# Recognition of ArdA by a helical minibinder

The antirestriction protein ArdA is a DNA mimic that inhibits type I restriction enzymes. The target here was an ArdA from Bacillales, possibly a single domain of it, and the binder was a 69-residue minibinder.

Target sequence: MEVRIYVANLAKYNEGKLVGKWLTLPLRSEELEERLKQILGEDEEYAIHDYEAPFSINEYDDVFAINEAAAVLARYDSRVVIALCECVDNVEEVVRLLESGDYSVYFDVDNLCDVAAEMIDEGCFGSVPSSLVYYIDYESIARDLKMDGWHMNYELRVAVRRHS

Starting binder sequence: GADEEVQALIAEARRVLAIEDPAEQERLFEEIAEKIDNFDYGALANPGLKREFFRIFYKIAYDVDRANQ

Predicted complex (target, then binder):
Amino acid sequence: MEVRIYVANLAKYNEGKLVGKWLTLPLRSEELEERLKQILGEDEEYAIHDYEAPFSINEYDDVFAINEAAAVLARYDSRVVIALCECVDNVEEVVRLLESGDYSVYFDVDNLCDVAAEMIDEGCFGSVPSSLVYYIDYESIARDLKMDGWHMNYELRVAVRRHS
Amino acid sequence: GADEEVQALIAEARRVLAIEDPAEQERLFEEIAEKIDNFDYGALANPGLKREFFRIFYKIAYDVDRANQ
């Protein structure tokens, strides 16, 4: 997945001019500096007037901070990144979770009942005799998983849970 | 007036957004950017025209940027 921002020359914008460019992040720091210099010329201030990213970006955010976060996010599976961004509306915390591994994930699941089934197969609830698997109340487990913080992205078929 | 000028720019921008040839789209996008240099949006009776034009302008800029990647 890509992080895209439209960076506007704020001085020119206040003069009624649309001077700016879309940047695709991450960029090397030297390249980002060069792109900003090209946008700003002799002016000093920029603003972010549009974006496309899995996390919220504010008009006056520091583009170097956004770039740094984008560089980290690019190293991980986009399904995990998107799902974590949906349940943690703070990209700095998402970066921390990714780098520390303080999260759990199940891929190729359509709902939390599927997650429950996978957890049972892995032995997360101990051993279940095969004769009793037929009686498992998957819906009750799924409700507990949701209350325990499991988040489902139905489109991407991925479930994640941040570790506090 | 100013409103009519921005309405004409909006119509032009919509046509440019629909252009499939990236080189032609970029050329016409740059022509729009030059036309609006020093335009006084404060003169608009309907400030919503500024917002509508900027949204289309940013979309063209997005397409041009992607084509150049």

The site on the target combined strand residues (Arg4, Tyr6, Trp22, Thr24, His49, Asp50 and Glu52) with a helix bearing Tyr13 and a loop bearing Gly16, Lys17 and Leu18. The binder met it mainly through helix 3.

All structures and changes in binding came from computation, not measurement. Each mutant was compared with the baseline, the best design up to that point. Mutation names always refer to the binder.

## p.Tyr62Phe

The mutation p.Tyr62Phe, in helix 3, was predicted to be damaging. Tyr62 had hydrogen-bonded to target Arg4 and Glu52 and rested against Arg4 and Trp22. The mutant could not be placed reliably, perhaps because phenylalanine kept the ring's bulk without the hydroxyl that suited those charged neighbours.

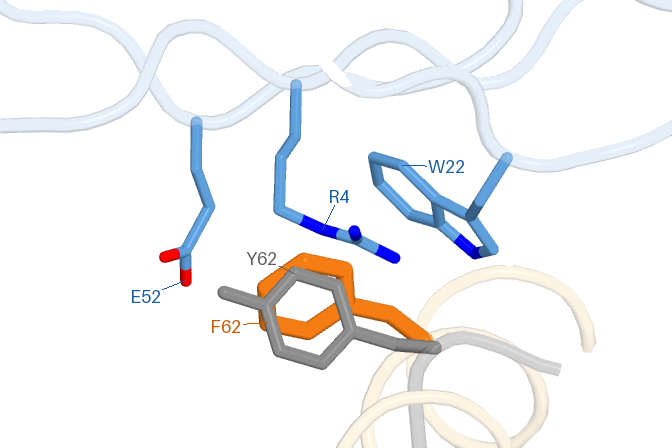
The p.Tyr62Phe mutation, with the old side chain in gray, the new in orange, and target Arg4, Trp22 and Glu52 in blue. Dashes in these pictures mark polar contacts in a single prediction; the discussion ignores those that don't recur across predictions.

## p.Tyr58Trp

Predicted affinity was lower with p.Tyr58Trp. Tyr58, in helix 3, had lain against target Tyr6 and His49, hydrogen-bonding to His49 and, through the backbone, to Trp22. No dependable binding mode emerged for tryptophan, whose larger ring may not have fitted.

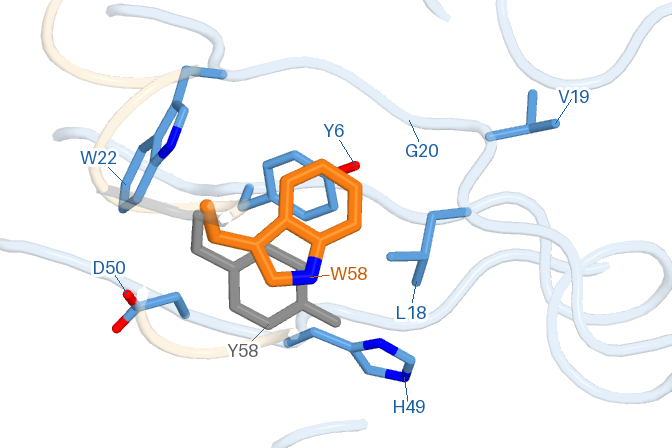
The p.Tyr58Trp mutant laid onto the baseline's pose, near target Tyr6, Leu18, Trp22, His49 and Asp50.

## p.Val6Met and p.Tyr62Gly

Together, p.Val6Met and p.Tyr62Gly were predicted to be harmful. Binder Val6, in helix 1, had made no lasting target contact, while glycine removed the whole side chain at position 62. The modelled complex was uncertain, and this mutant alone could not separate the two effects.

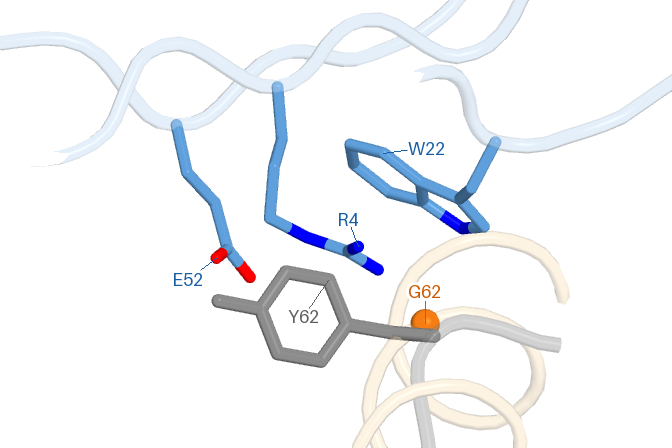
The double mutant's p.Tyr62Gly beside target Arg4, Trp22 and Glu52.

## p.Tyr62Gly

On its own, p.Tyr62Gly was predicted to be advantageous, and it became the baseline. The tyrosine's contacts gave way to a backbone hydrogen bond with target Arg4. Binder Tyr58 gained contact with target Asp50, and binder Arg66 formed a salt bridge with target Glu52. Removing the ring plausibly let helix 3 settle better against the strands. The comparison implicated p.Val6Met in the preceding loss, though no contact explained why.

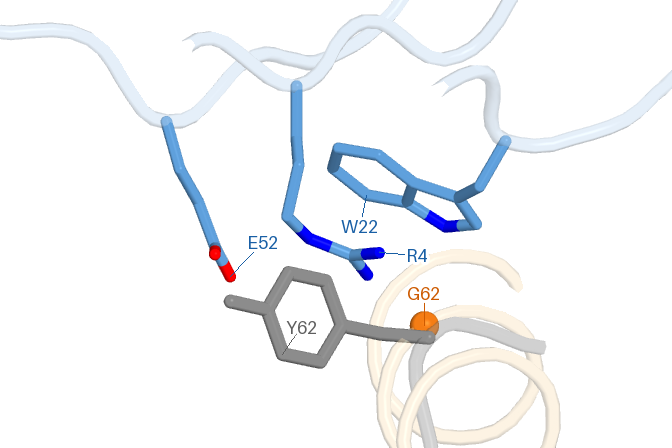
The p.Tyr62Gly mutation beside target Arg4, Trp22 and Glu52.

## p.Ile36Ala and p.Asp37Asn

Predicted affinity was much higher with p.Ile36Ala and p.Asp37Asn in helix 2, and both were carried forward. Ile36 had packed against target Leu18, whereas alanine only grazed Gly16 and Leu18. Asp37 had lacked a steady partner, but asparagine lay against target Lys17 and hydrogen-bonded to the Leu18 backbone. An amide can donate a hydrogen bond where a carboxylate cannot, which may explain the gain, although neither mutation was tested alone.

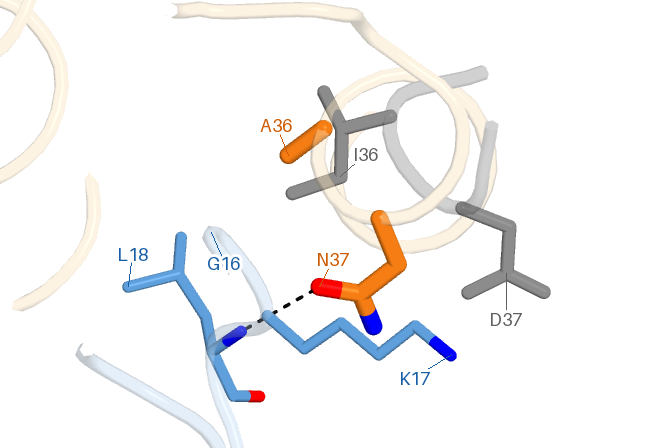
The p.Ile36Ala and p.Asp37Asn mutations beside target Gly16, Lys17 and Leu18.

## p.Arg66Asn

The mutation p.Arg66Asn was predicted to be severely damaging. Arg66, in helix 3, had touched target Arg4 despite their like charges, and paired with Glu52. The mutant had no reliable placement, possibly because short, neutral asparagine could not replace that salt bridge.

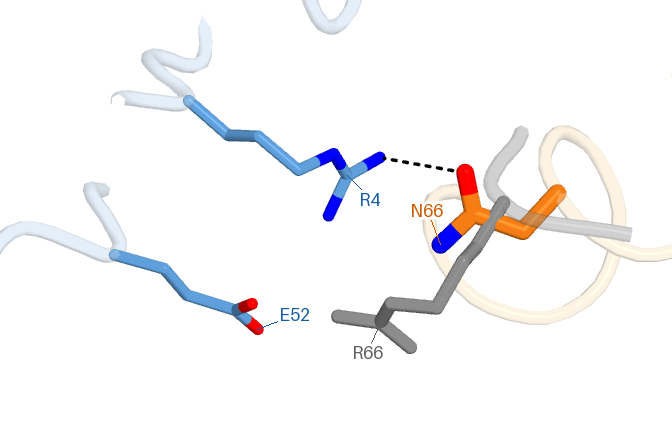
The p.Arg66Asn mutation with target Arg4 and Glu52.

## p.Tyr58Met

With p.Tyr58Met, predicted affinity was far lower. Methionine kept the packing against target Tyr6 and His49 and the backbone bond to Trp22. It lost contact with Leu18 and Asp50, along with the hydrogen bond to His49. A flexible hydrophobic chain apparently could not stand in for a flat ring tipped with a hydroxyl.

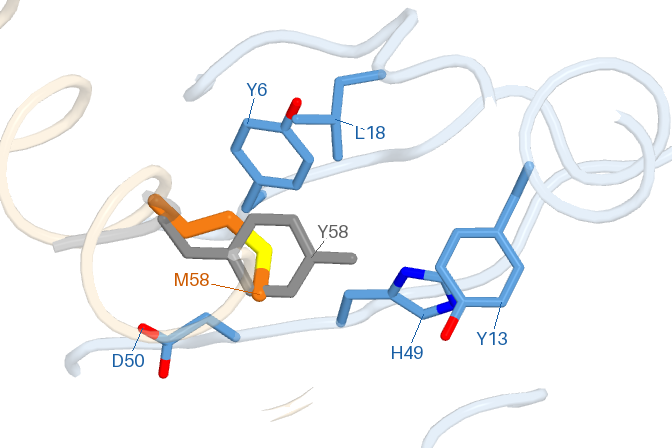
The p.Tyr58Met mutation among target Tyr6, Tyr13, Leu18, His49 and Asp50.

## p.Lys50Leu and p.Gly62Met

The helix 3 pair p.Lys50Leu and p.Gly62Met was predicted to be very harmful. Lys50 had only brushed target Tyr13, while Gly62 had made the backbone bond to Arg4. No convincing complex emerged. Methionine may have crowded the target's strands, but leucine could also have contributed.

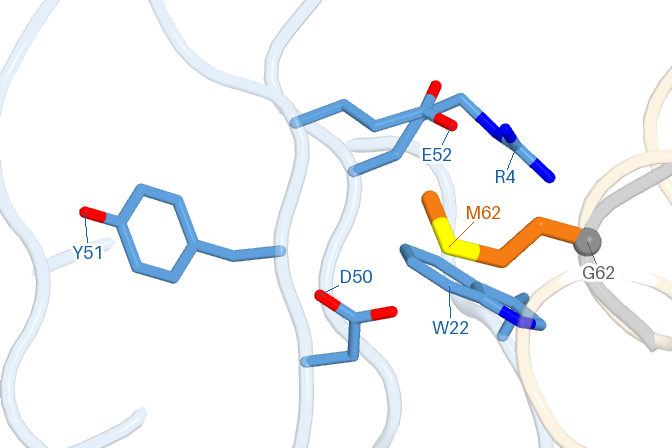
The p.Gly62Met mutation, laid onto the baseline's pose, near target Arg4, Trp22, Asp50, Tyr51 and Glu52.

## p.Asp65Leu

Predicted affinity was much lower for p.Asp65Leu. Asp65, in helix 3, had formed a salt bridge with target Arg4 and leaned on Trp22. The mutant's position on the target was unresolved, probably because leucine offered the arginine no compensating charge.

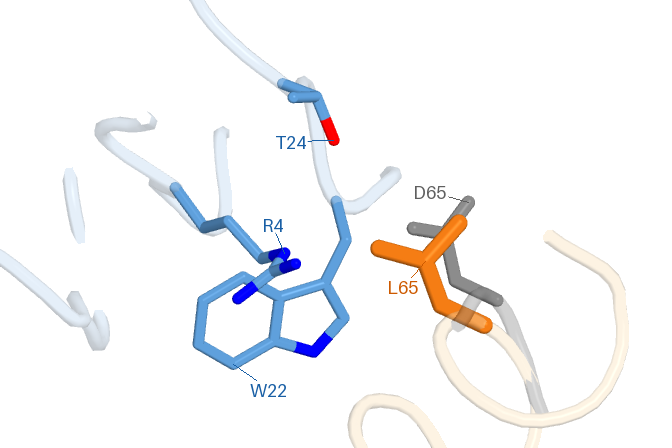
The p.Asp65Leu mutation with target Arg4, Trp22 and Thr24.

## p.Ala43Ser

The loop mutation p.Ala43Ser was predicted to be harmless, but brought no gain and was not kept. Neither residue made steady contact with the target, so the added hydroxyl presumably had no partner there.

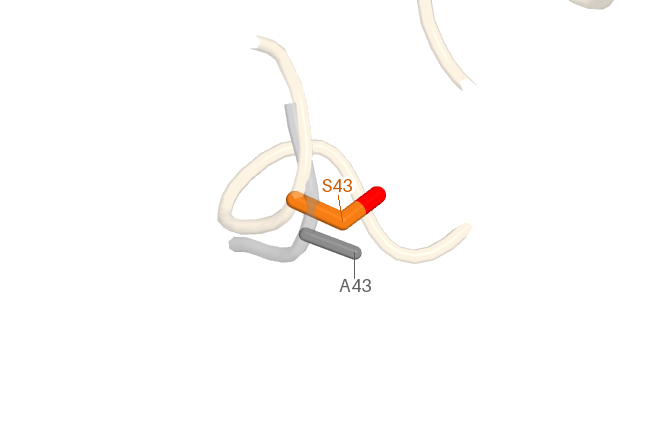
The p.Ala43Ser mutation, with no target residue near enough to draw.

## p.Tyr41Phe and p.Tyr58Gln

Combining p.Tyr41Phe with p.Tyr58Gln was predicted to be strongly damaging. At loop position 41, either ring rested on target Gly16. Gln58 retained contact with target Tyr6 and Leu18 and the backbone bond to Trp22, but lost His49 and Asp50. Elsewhere, binder Phe54 gained contact with target Lys17, while binder Asn37 lost its bond to the Leu18 backbone. Position 58 seemed the likelier cause, though this mutant did not isolate it.

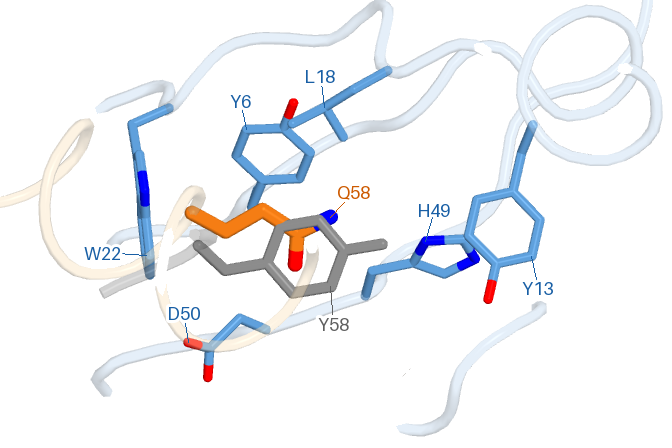
The p.Tyr58Gln mutation among target Tyr6, Leu18, Trp22, His49 and Asp50.

## p.Gly62Glu and p.Gln69Tyr

The mutant carrying p.Gly62Glu and p.Gln69Tyr had far lower predicted affinity. Gly62 had bonded to target Arg4, and the binder's terminal Gln69 to target Thr24. Glutamate may have brought unwelcome bulk and charge near target Glu52, and tyrosine may have disrupted the Thr24 bond, but there was no trustworthy structure to confirm either idea.

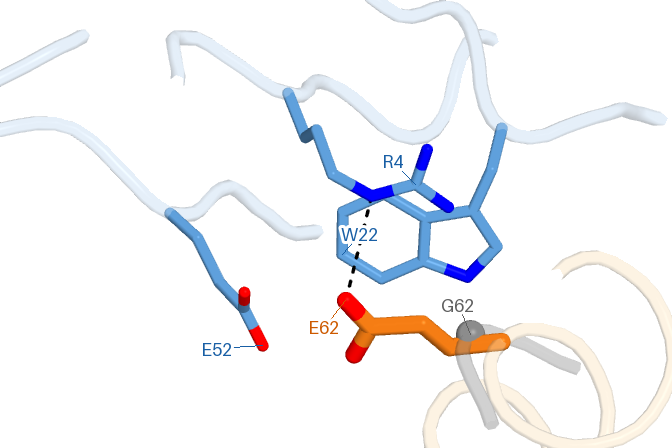
The p.Gly62Glu mutation beside target Arg4, Trp22 and Glu52.

## p.Tyr58Glu and p.Asp65Glu

The mutations p.Tyr58Glu and p.Asp65Glu were jointly predicted to be highly harmful. The first replaced a ring lying against target Asp50 with a potentially repellent carboxylate. The second kept the charge that had paired with target Arg4 but lengthened its reach. With no settled binding mode, their shares remained unclear.

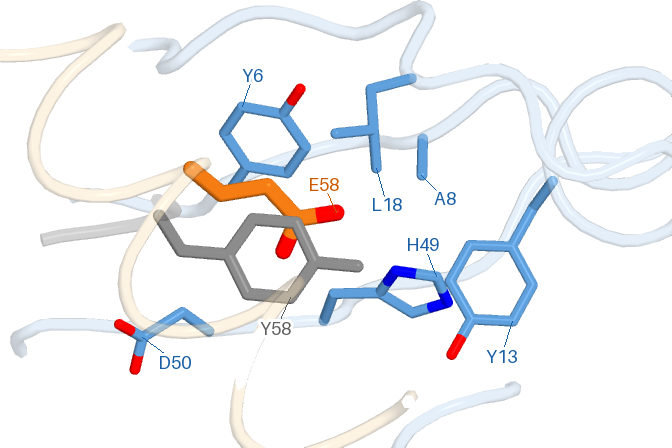
The p.Tyr58Glu mutation among target Tyr6, Leu18, His49 and Asp50.

## p.Phe57Leu

In helix 3, p.Phe57Leu was predicted to be helpful, and it joined the baseline. Leucine packed against target Leu18, as phenylalanine had. Binder Phe29 now also reached Leu18, and binder Lys50 lay against target Tyr13 and hydrogen-bonded to its backbone. The smaller hydrophobic side chain may have allowed these residues a closer fit.

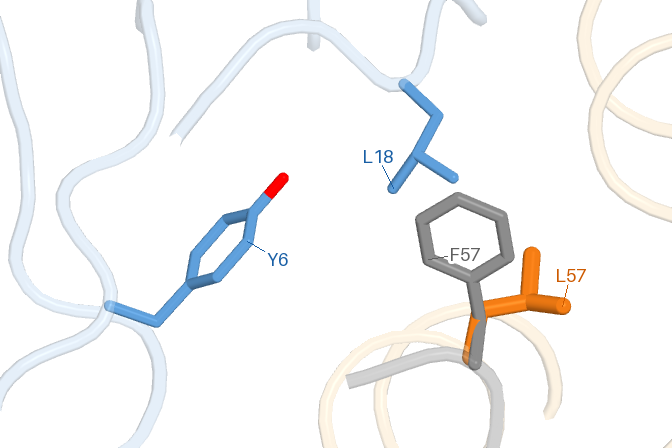
The p.Phe57Leu mutation with target Tyr6 and Leu18.

## p.Ala61Glu

The mutation p.Ala61Glu was predicted to be tolerated, without displacing the baseline. Ala61, in helix 3, had only skimmed target Tyr6 and Trp22. Glutamate packed against Trp22, but binder Asp65 lost its contact with that ring, an exchange that seemingly cancelled out.

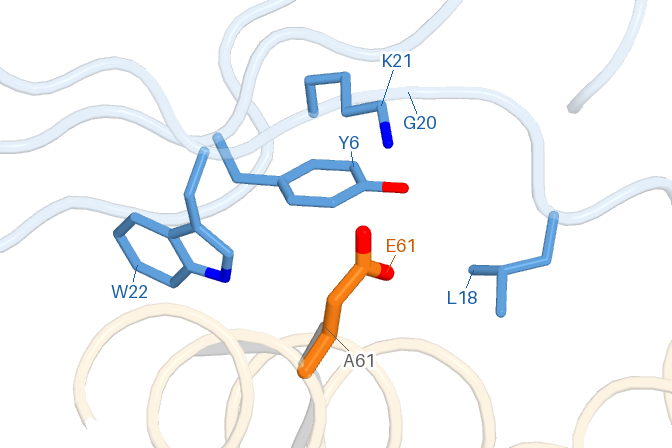
The p.Ala61Glu mutation near target Tyr6, Leu18, Lys21 and Trp22.

## p.Arg51Lys and p.Arg55Gln

Predicted affinity was essentially unchanged by p.Arg51Lys and p.Arg55Gln in helix 3, and neither was kept. Arg51 had lightly touched target Tyr13 and Glu59, while lysine brushed only Tyr13. Both residues at position 55 just reached target Asp50. Such marginal contacts probably contributed little.

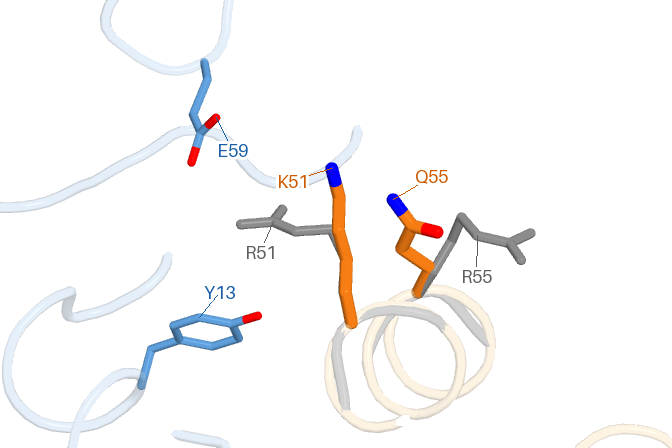
The p.Arg51Lys and p.Arg55Gln mutations with target Tyr13 and Glu59.

## What the target asked of a binder

The best design carried p.Ile36Ala, p.Asp37Asn, p.Phe57Leu and p.Tyr62Gly, and its predicted affinity was far higher than that of the starting binder.

Final binder sequence: GADEEVQALIAEARRVLAIEDPAEQERLFEEIAEKANNFDYGALANPGLKREFFRILYKIAGDVDRANQ

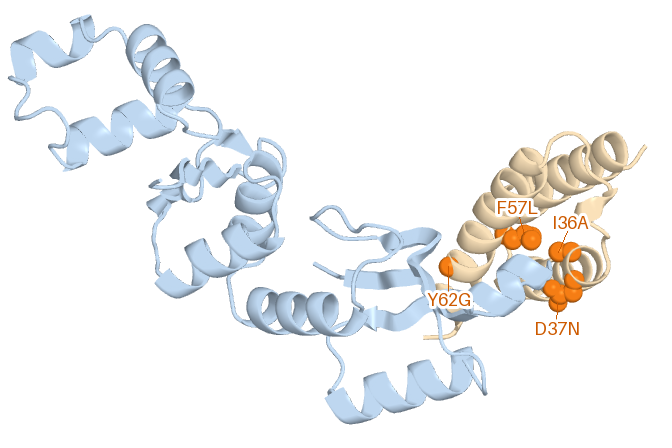
The final complex, with the target in pale blue, the binder in pale orange, and side chains differing from the start as orange spheres.

The confidently modelled interface had two parts. At the target's helix and loop, the predictions favored hydrophobic binder residues around Leu18: Phe29, Phe54 and, in preference to phenylalanine, Leu57. Binder Tyr41 covered target Gly16, while binder Lys50 and Asn37, the latter introduced together with Ala36, supplied hydrogen bonds to the target's backbone.

Along the strands, the predictions favored tyrosine at binder position 58, for both packing and hydrogen bonding, and glycine at 62. Complementary charges surrounded them, with binder Asp65, Arg66 and Lys59 pairing with target Arg4, Glu52 and Asp50, respectively. Binder positions 43, 51, 55 and 61 tolerated the replacements tried. The predictions argued against replacing Tyr58, removing the charge at 65 or 66, or restoring a bulky side chain at 62.